# Side-chain swaps in a nanobody against an AsnC/Lrp domain protein

The target is a transcription regulator AsnC/Lrp ligand binding domain-containing protein from Nanoarchaeota.

Target sequence: MIEAYILVNVKPGKEKDLVENLTKEIGNSLISADIVYGEYDVILKVRIESFNELRNTVVEKIRKLDYVERTITLIVAS

Starting nanobody, numbered sequentially along the chain: DVQLQESGGGLVQAGGSLRLSCAASGSVSDLISMGWWRQAPGKEREFVARILRDGDTNLADSVKGRFTISIDSAENTLALQMNRLKPEDTAVYYCFAIGYRTYWGQGTQVTVSS

This is the structural model for those sequences.
């Protein structure tokens, strides 16, 4: 199992839409979701089996959403 | 802000049942989902179940068919009905809620003896 943070920018007003979508699509892997102020709009923490699953089942699903403008993935060291 | 208060944990024999509750108070109208994670001694935390505002639910494969998640919207109280409990279900169970941010309860101990 690995943990990762995903920092996401979305079009204005789409922050809750992102959180709701991910709760439905990856809810088993979603540890936390926080809507924040600053450089990014939403901070996600996920737990997933492998880096390949992180990319294929989480990051790709997020990036497919038409209101997602950018993402950064930070894998938790350990 | 949202406050979460858990109850219903305890000691039960294998095959038995427990019902956990999590009362949510505060700014609850903005919540998108509530659910449970658990952590057994010496193990990483593990997803158990969640429920969305629209009633959609998801349970971990290890608890499907044995656990049921529900919410009393009038009371803003999340419940986890745990049936046919196994020793491997022994853990601290943490209630969570997701809205503008993620909120966690303090946890309630569930111990299943053989």
């Amino acid at each position: 199992m690995i943990e990762a943070y995903i920092l996401v920018n979305v079009k204005p007003g789409k922050e809750k839409d992102l959180v709701e979508n991910l709760t439905k699509e990856i809810g088993n892997s979603l540890i936390s979701a926080d809507i924040v102020y600053g450089e990014y709009d939403v901070i996600l923490k996920v737990r997933i089996e492998s880096f390949n699953e992180l990319r294929n089942t989480v990051v790709e699903k997020i990036r497919k959403l038409d209101y997602v403008e950018r993402t950064i993935t930070l894998i938790v060291a350990s | 802000d949202v406050q979460l208060q858990e109850s219903g944990g305890g000691l039960v024999q294998a095959g038995g049942s427990l019902r956990l509750s999590c009362a949510a108070s505060g700014s609850v109208s903005d919540l998108i989902s509530m659910g449970w994670w658990r952590q057994a001694p010496g193990k990483e935390r593990e997803f158990v179940a969640r429920i969305l505002r629209d009633g959609d639910t998801n349970l971990a494969d290890s608890v499907k068919g044995r656990f049921t998640i529900s919410i009393d919207s009038a009371e803003n109280t999340l419940a986890l009905q745990m049936n046919r409990l196994k020793p491997e279900d022994t853990a601290v169970y943490y209630c969570f809620a997701i809205g503008y941010r993620t909120y966690w309860g303090q946890g309630t101990q569930v111990t299943v003896s053989s």

All structures and binding effects described here are predicted by computation, and none has been measured.

## S33P and T102S

As a result of S33P and T102S, predicted affinity decreases sharply. The mutant cannot be placed on the target with confidence, so only the old contacts offer clues.

The binder's S33, in CDR1, just grazes target T23. Its T102, in CDR3, lies against target S32 and hydrogen bonds with A33 and D34 in the same strand, including a backbone-to-backbone bond with A33. Serine keeps threonine's hydroxyl but lacks the branching that favors an extended strand, while proline restricts the backbone and removes its amide hydrogen. Either swap could be responsible, and the starting design remains the parent sequence.

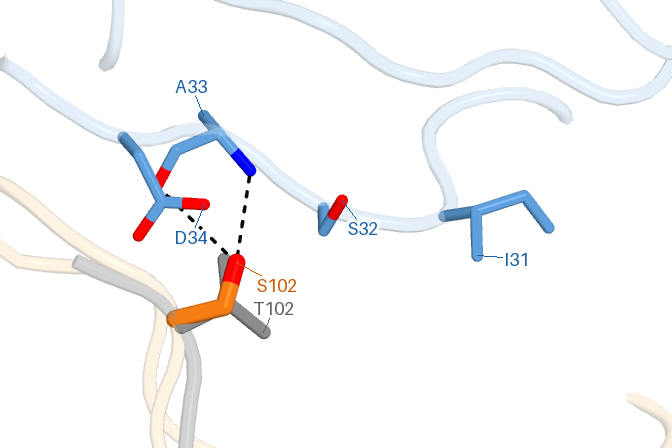
T102S beside target I31, S32, A33 and D34, with the old side chain gray, the new one orange and the target's residues blue. Throughout, dashed lines are the polar contacts of just the one model drawn; some don't hold up in repeat predictions, and the text doesn't count them.

## S33W and Y100R

If you make S33W and Y100R in this binder, predicted binding to the target goes far down. Again, no reliable bound arrangement emerges.

In the parent sequence, Y100 of CDR3 rests against target K16 and I35 and pairs its backbone with that of I35. Arginine would bring a positive charge toward the lysine, and tryptophan may be too bulky for the space that binder S33 occupies near target T23. The two effects cannot be separated here, and neither swap is kept.

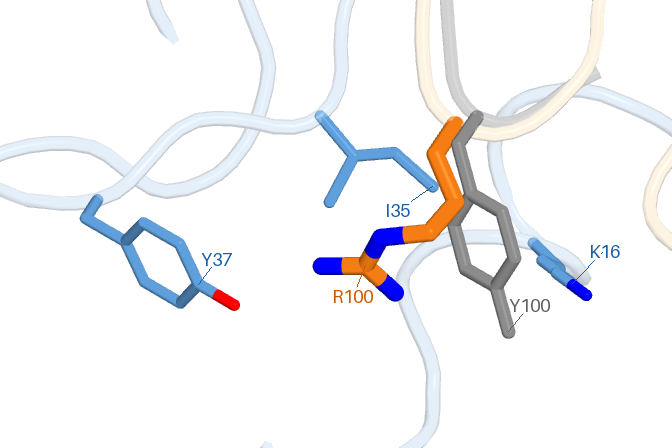
Y100R with target K16, I35 and Y37.

## L52D

The binder is changed by L52D, and the prediction is enhanced binding. Leucine at this CDR2 position leans on T23 and K24 in a target helix. Aspartate gives up that packing and forms a salt bridge with K24, while binder S33 settles more closely against T23.

A lysine offers both a greasy stem and a charged tip, and from position 52 it appears more useful to engage the tip. This mutant becomes the parent sequence.

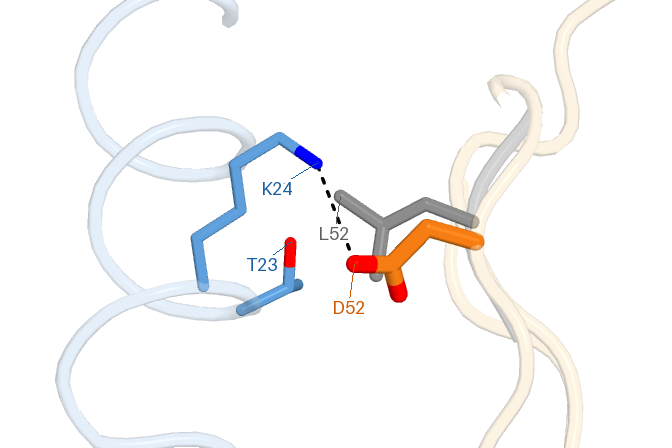
L52D with target T23 and K24.

## G99D

As a result of G99D, modelled affinity decreases. Glycine and aspartate at this CDR3 position both make only glancing contact with target V19, so the new charge finds no partner.

Elsewhere, binder R45 gains contact with target I31, but binder I32, S33 and R101 lose their packing against target K16, T23 and D34, respectively. Glycine may allow a loop shape or a close fit that aspartate disturbs. The parent sequence keeps G99.

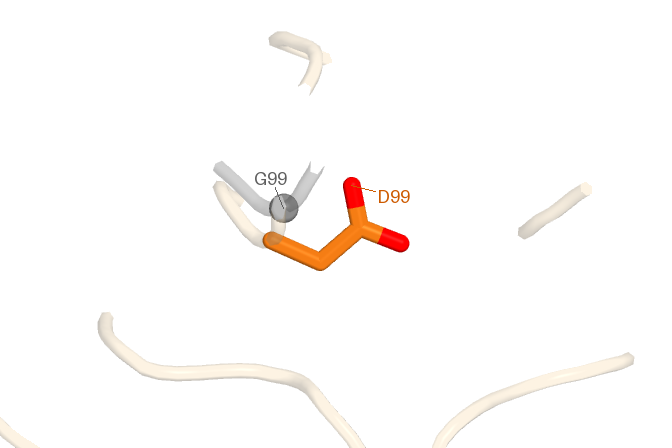
G99D, with no target residue close enough to be drawn.

## I32Q

If you make I32Q in this binder, binding is predicted to go down. The CDR1 isoleucine covers target K16, V19 and E20, whereas glutamine retains only the contact with E20.

Binder Y100 picks up a hydrogen bond to K16, but R101 slips off target D34 and T102 loses its backbone pairing with target A33. A flexible, polar side chain may suit this partly hydrophobic patch poorly and also unsettle CDR3. The swap is dropped.

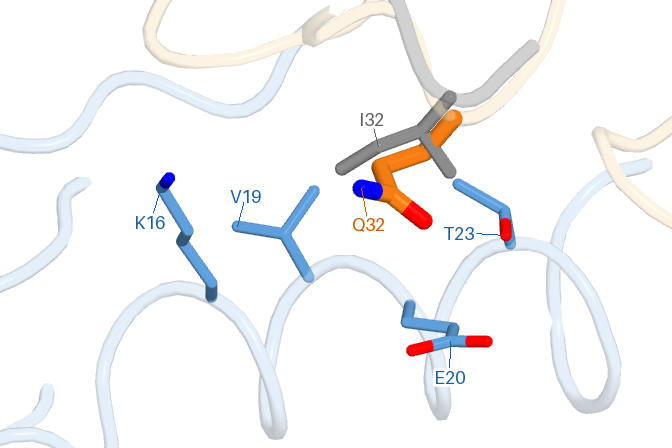
I32Q with target K16, V19, E20 and T23.

## I32V and R53K

The binder is changed by I32V and R53K, and what follows is a predicted improvement in binding. In CDR2, R53 has no lasting contact with the target, but the lysine that replaces it forms a salt bridge with E20. Binder D30 also gains a backbone hydrogen bond with target K16.

Valine at position 32 keeps only the contact with target E20, just as glutamine does, yet it remains hydrophobic and branched, and the CDR3 backbone pairing survives. The new salt bridge is a plausible source of the gain, although neither swap is tested alone. Both join the parent sequence.

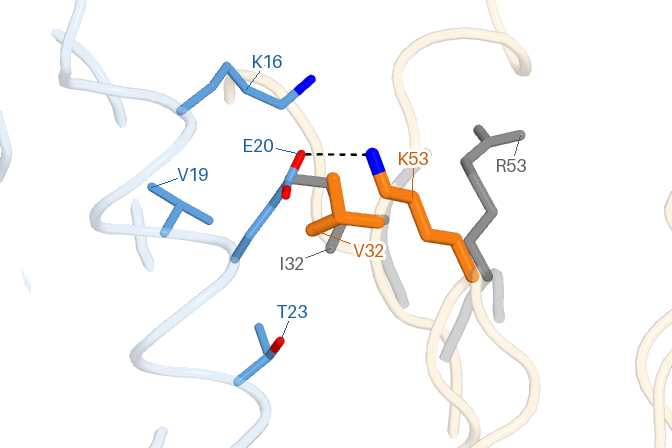
I32V and R53K with target K16, V19, E20 and T23.

## R50D

As a result of R50D, computed affinity falls steeply, and the model finds no convincing placement for the mutant. R50 in CDR2 hydrogen bonds to the backbone of target T23 and K24 and lies over G27.

Arginine is long and rich in hydrogen bond donors, which suits the exposed carbonyl oxygens near the end of a helix. Aspartate is short, cannot donate those bonds and would probably be repelled by the same oxygens. R50 stays.

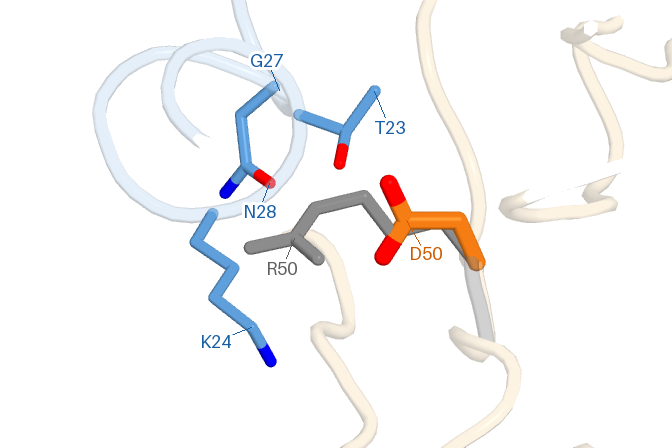
R50D laid onto the parent sequence's pose, with target T23, K24, G27 and N28.

## D52V

If you make D52V in this binder, expected binding goes down. Valine still touches target K24 but cannot form aspartate's salt bridge. Binder S33 gains a hydrogen bond to target T23 and R50 gains contact with K24, while I98 loses contact with T23.

Both leucine and valine have now fared worse than aspartate, which suggests that charge serves this position better than hydrophobic contact does. The parent sequence retains D52.

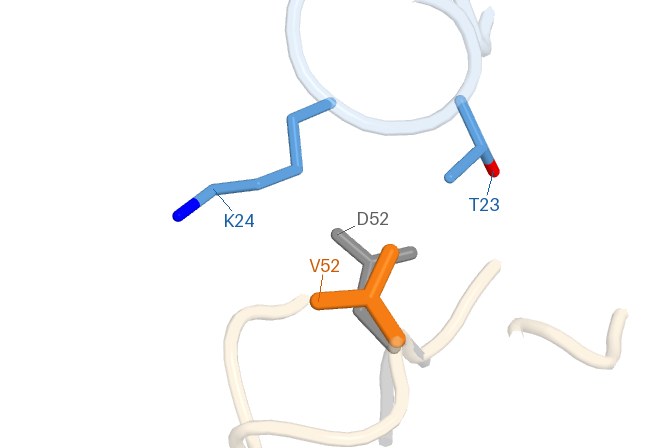
D52V with target T23 and K24.

## Y100E

The binder is changed by Y100E, with essentially no net effect on predicted binding. Glutamate preserves tyrosine's contacts with target K16 and I35, including the backbone pairing with I35, and adds a salt bridge to K16.

However, binder D30 loses its backbone hydrogen bond with K16, and R101 loses contact with target D34. These losses, along with the cost of stripping water from a charged group, may cancel the gain. The aromatic ring appears replaceable, but with no clear benefit from the swap, Y100 stays.

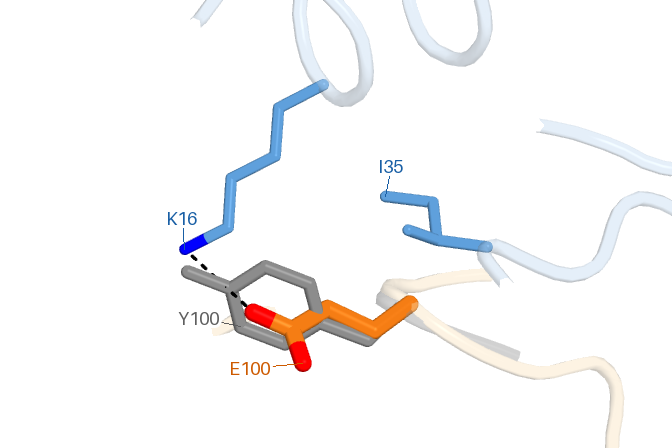
Y100E with target K16 and I35.

## D54W

As a result of D54W, predicted affinity increases. The CDR2 aspartate forms a salt bridge with target K24, whereas tryptophan lies across both E20 and K24, which are one helical turn apart. Binder V32 gains contact with target K16 and T23, and framework W37 with target S29.

There are costs: binder D52 also loses its salt bridge to K24, R50 loses its bond to the K24 backbone, and S33 eases away from T23. A broad ring covering the carbon stems of charged residues, together with the closer fit of V32, apparently outweighs these losses. This mutant becomes the parent sequence.

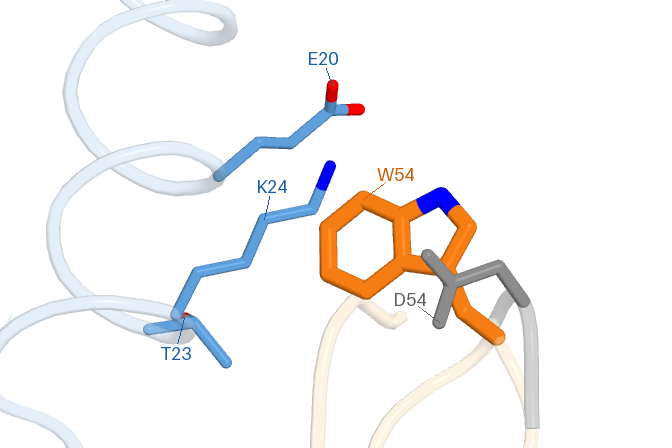
D54W with target E20, T23 and K24.

## K53I and T102E

If you make K53I and T102E in this binder, modelled binding drops a long way. The predicted complex is too uncertain for new contacts to be read.

Isoleucine cannot reproduce the salt bridge between binder K53 and target E20. Glutamate at position 102 puts a negative charge near target D34 and may disturb the strand pairing that threonine supports. Either or both could explain the result, and neither is kept.

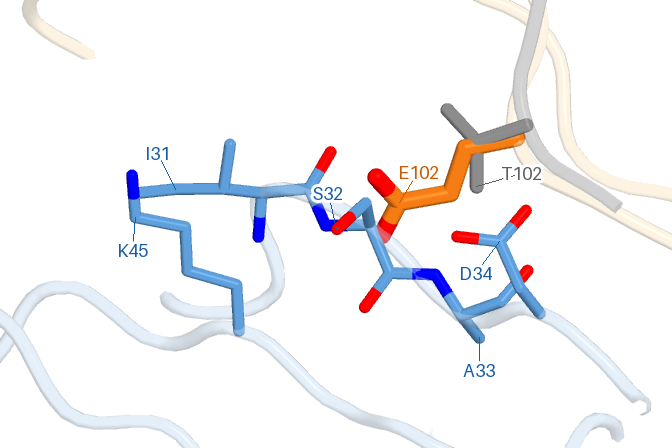
T102E laid onto the parent sequence's pose, with target I31, S32, A33, D34 and K45.

## S33D

The binder is changed by S33D, and the predicted consequence is severely impaired binding. No dependable docking arrangement is found.

The slight contact between binder S33 and target T23 does not explain so large an effect. One possibility is that the site is too enclosed for a charge or a larger group. That would also fit the mutants containing proline and tryptophan here, though each carries a second swap. Serine remains.

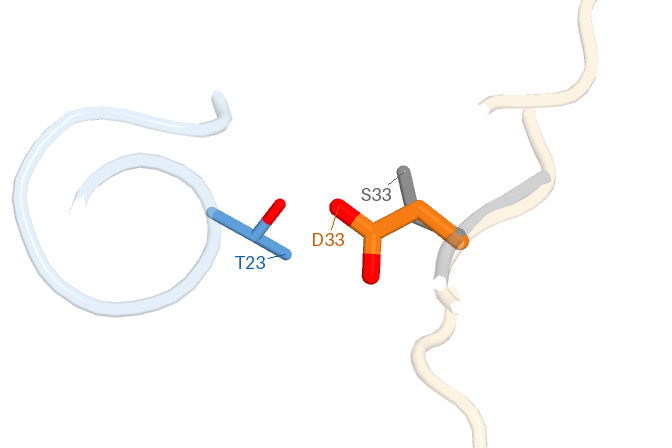
S33D laid onto the parent sequence's pose, with target T23.

## D30E

As a result of D30E, predicted affinity holds about level. In the parent sequence, this CDR1 residue makes a backbone hydrogen bond with target K16, and glutamate does the same.

The swap preserves the charge and adds a little length without changing the contacts, so the position seems to accept either acid. D30 is retained.

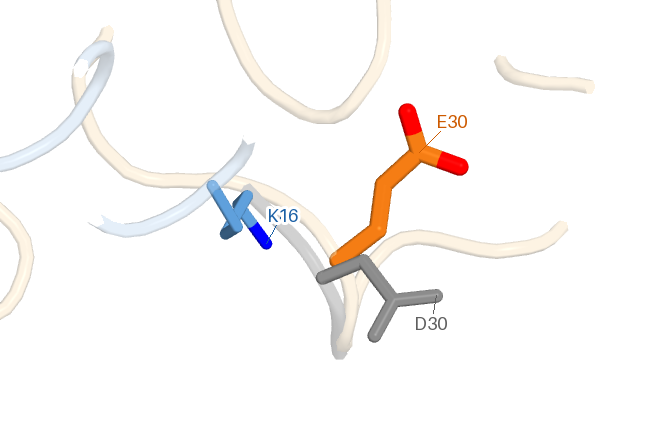
D30E with target K16.

## W54R and G99N

If you make W54R and G99N in this binder, computed binding goes down heavily. Arginine loses tryptophan's coverage of target E20 and K24 and sets its positive charge near that of K24. Asparagine at position 99 only brushes target V19, where glycine brushes both V19 and K16.

Binder N58 gains a hydrogen bond to target N28, but V32 pulls away from K16 and T23, and D30 loses its bond to K16. Lost packing and repulsion at position 54 are plausible causes, though replacing the glycine may contribute too. Both swaps are discarded.

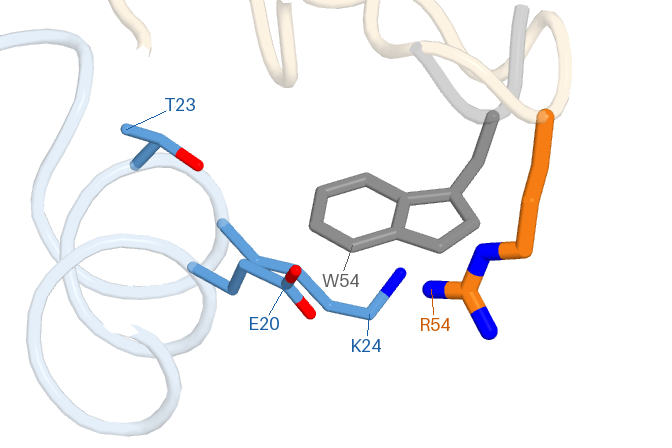
W54R with target E20, T23 and K24.

## W54Y

The binder is changed by W54Y, which brings a large predicted loss of binding. Tyrosine only skims target K24 and no longer covers E20. Binder S33 regains contact with target T23, but V32 loses K16 and T23, and framework R45 loses a salt bridge with target E3.

This single swap suggests that being aromatic is not enough. Tryptophan's larger double ring seems necessary to span the two helix residues, and it may help seat CDR1 as well. W54 stays.

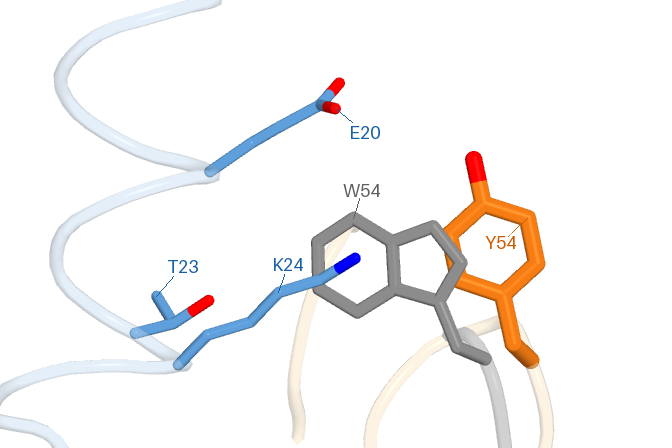
W54Y with target E20, T23 and K24.

## W54V and Y100N

As a result of W54V and Y100N, expected affinity decreases greatly. Valine scarcely reaches target K24 and loses E20. Asparagine at position 100 keeps the packing and backbone pairing with target I35, and trades packing against K16 for a hydrogen bond.

Binder D52 and R50 recover their bonds with K24, and S33 its contact with T23, but V32 again loses K16 and T23. The resemblance to W54Y points toward the missing tryptophan, although a contribution from Y100N cannot be excluded. The parent sequence is unchanged.

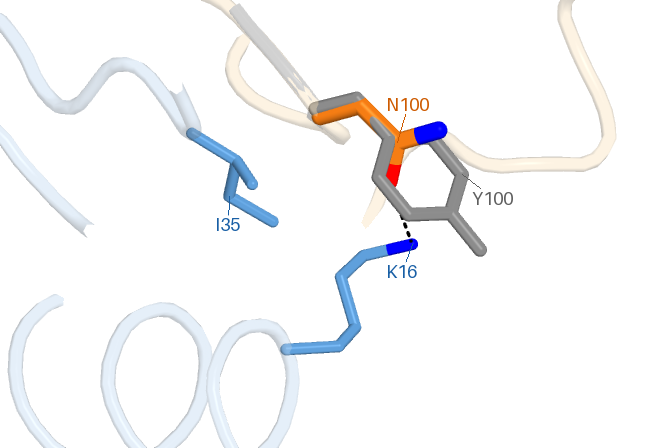
Y100N with target K16 and I35.

## T102P

If you make T102P in this binder, predicted binding goes down drastically. The mutant has no trustworthy position on the target.

Binder T102 sits against target S32 and hydrogen bonds with A33 and D34, helping CDR3 run alongside the target strand. Proline has neither a backbone amide hydrogen nor a hydroxyl, and its ring limits the shapes the chain can take, so it probably breaks this pairing. The swap is not kept.

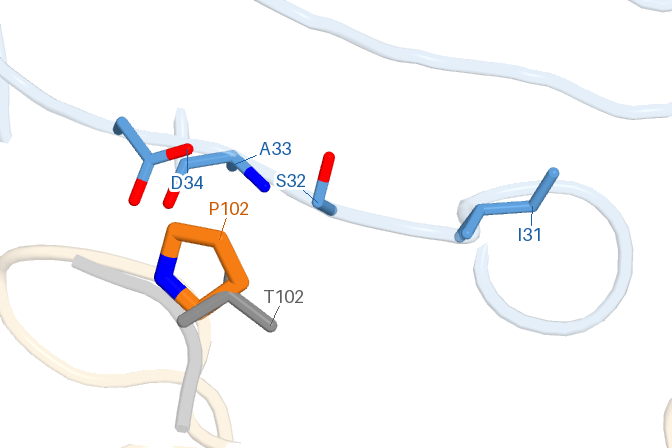
T102P laid onto the parent sequence's pose, with target I31, S32, A33 and D34.

## The resulting design

The best design overall carries I32V, L52D, R53K and D54W. It is predicted to bind far better than the starting nanobody, and its interface is modelled with confidence.

Final sequence: DVQLQESGGGLVQAGGSLRLSCAASGSVSDLVSMGWWRQAPGKEREFVARIDKWGDTNLADSVKGRFTISIDSAENTLALQMNRLKPEDTAVYYCFAIGYRTYWGQGTQVTVSS

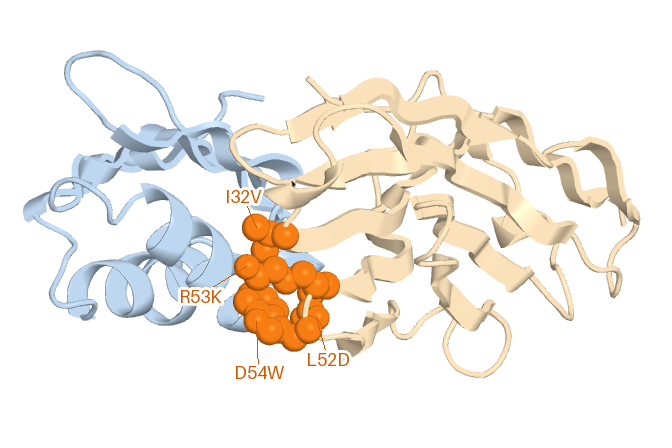
The whole final complex, with the target pale blue, the binder pale orange and the side chains that differ from the start as orange spheres.

## What this target wants from a binder

Along the target helix from K16 to K24, the predictions favor hydrophobic coverage with well-placed polar partners. Binder position 54 does best with tryptophan across target E20 and K24. A branched hydrophobic residue at 32 covers K16, V19, E20 and T23, lysine at 53 pairs with E20, and arginine at 50 bonds to the T23 backbone and to N28. Aspartate is preferred at 52, though that comparison predates W54, which displaces its salt bridge.

Along the target strand from S32 to I35, the predictions favor intact backbone pairing through binder positions 100 and 102. Tyrosine or glutamate serves at 100, and every mutant that replaces T102 fares much worse. Either acid works at 30. The framework also contributes contacts, untested by swaps: binder W37, R45 and W104 surround target I31, F47 meets N28, and E44 and R45 form salt bridges with target R47 and E3, respectively.

The predictions argue against acids at binder positions 33, 50 and 99, glutamine at 32, proline at 102, and giving up the tryptophan at 54. They favor leaving S33 and G99 small even though both hardly contact the target. A new salt bridge is no guarantee of better predicted binding, so judge each swap by what happens to the neighboring contacts as well.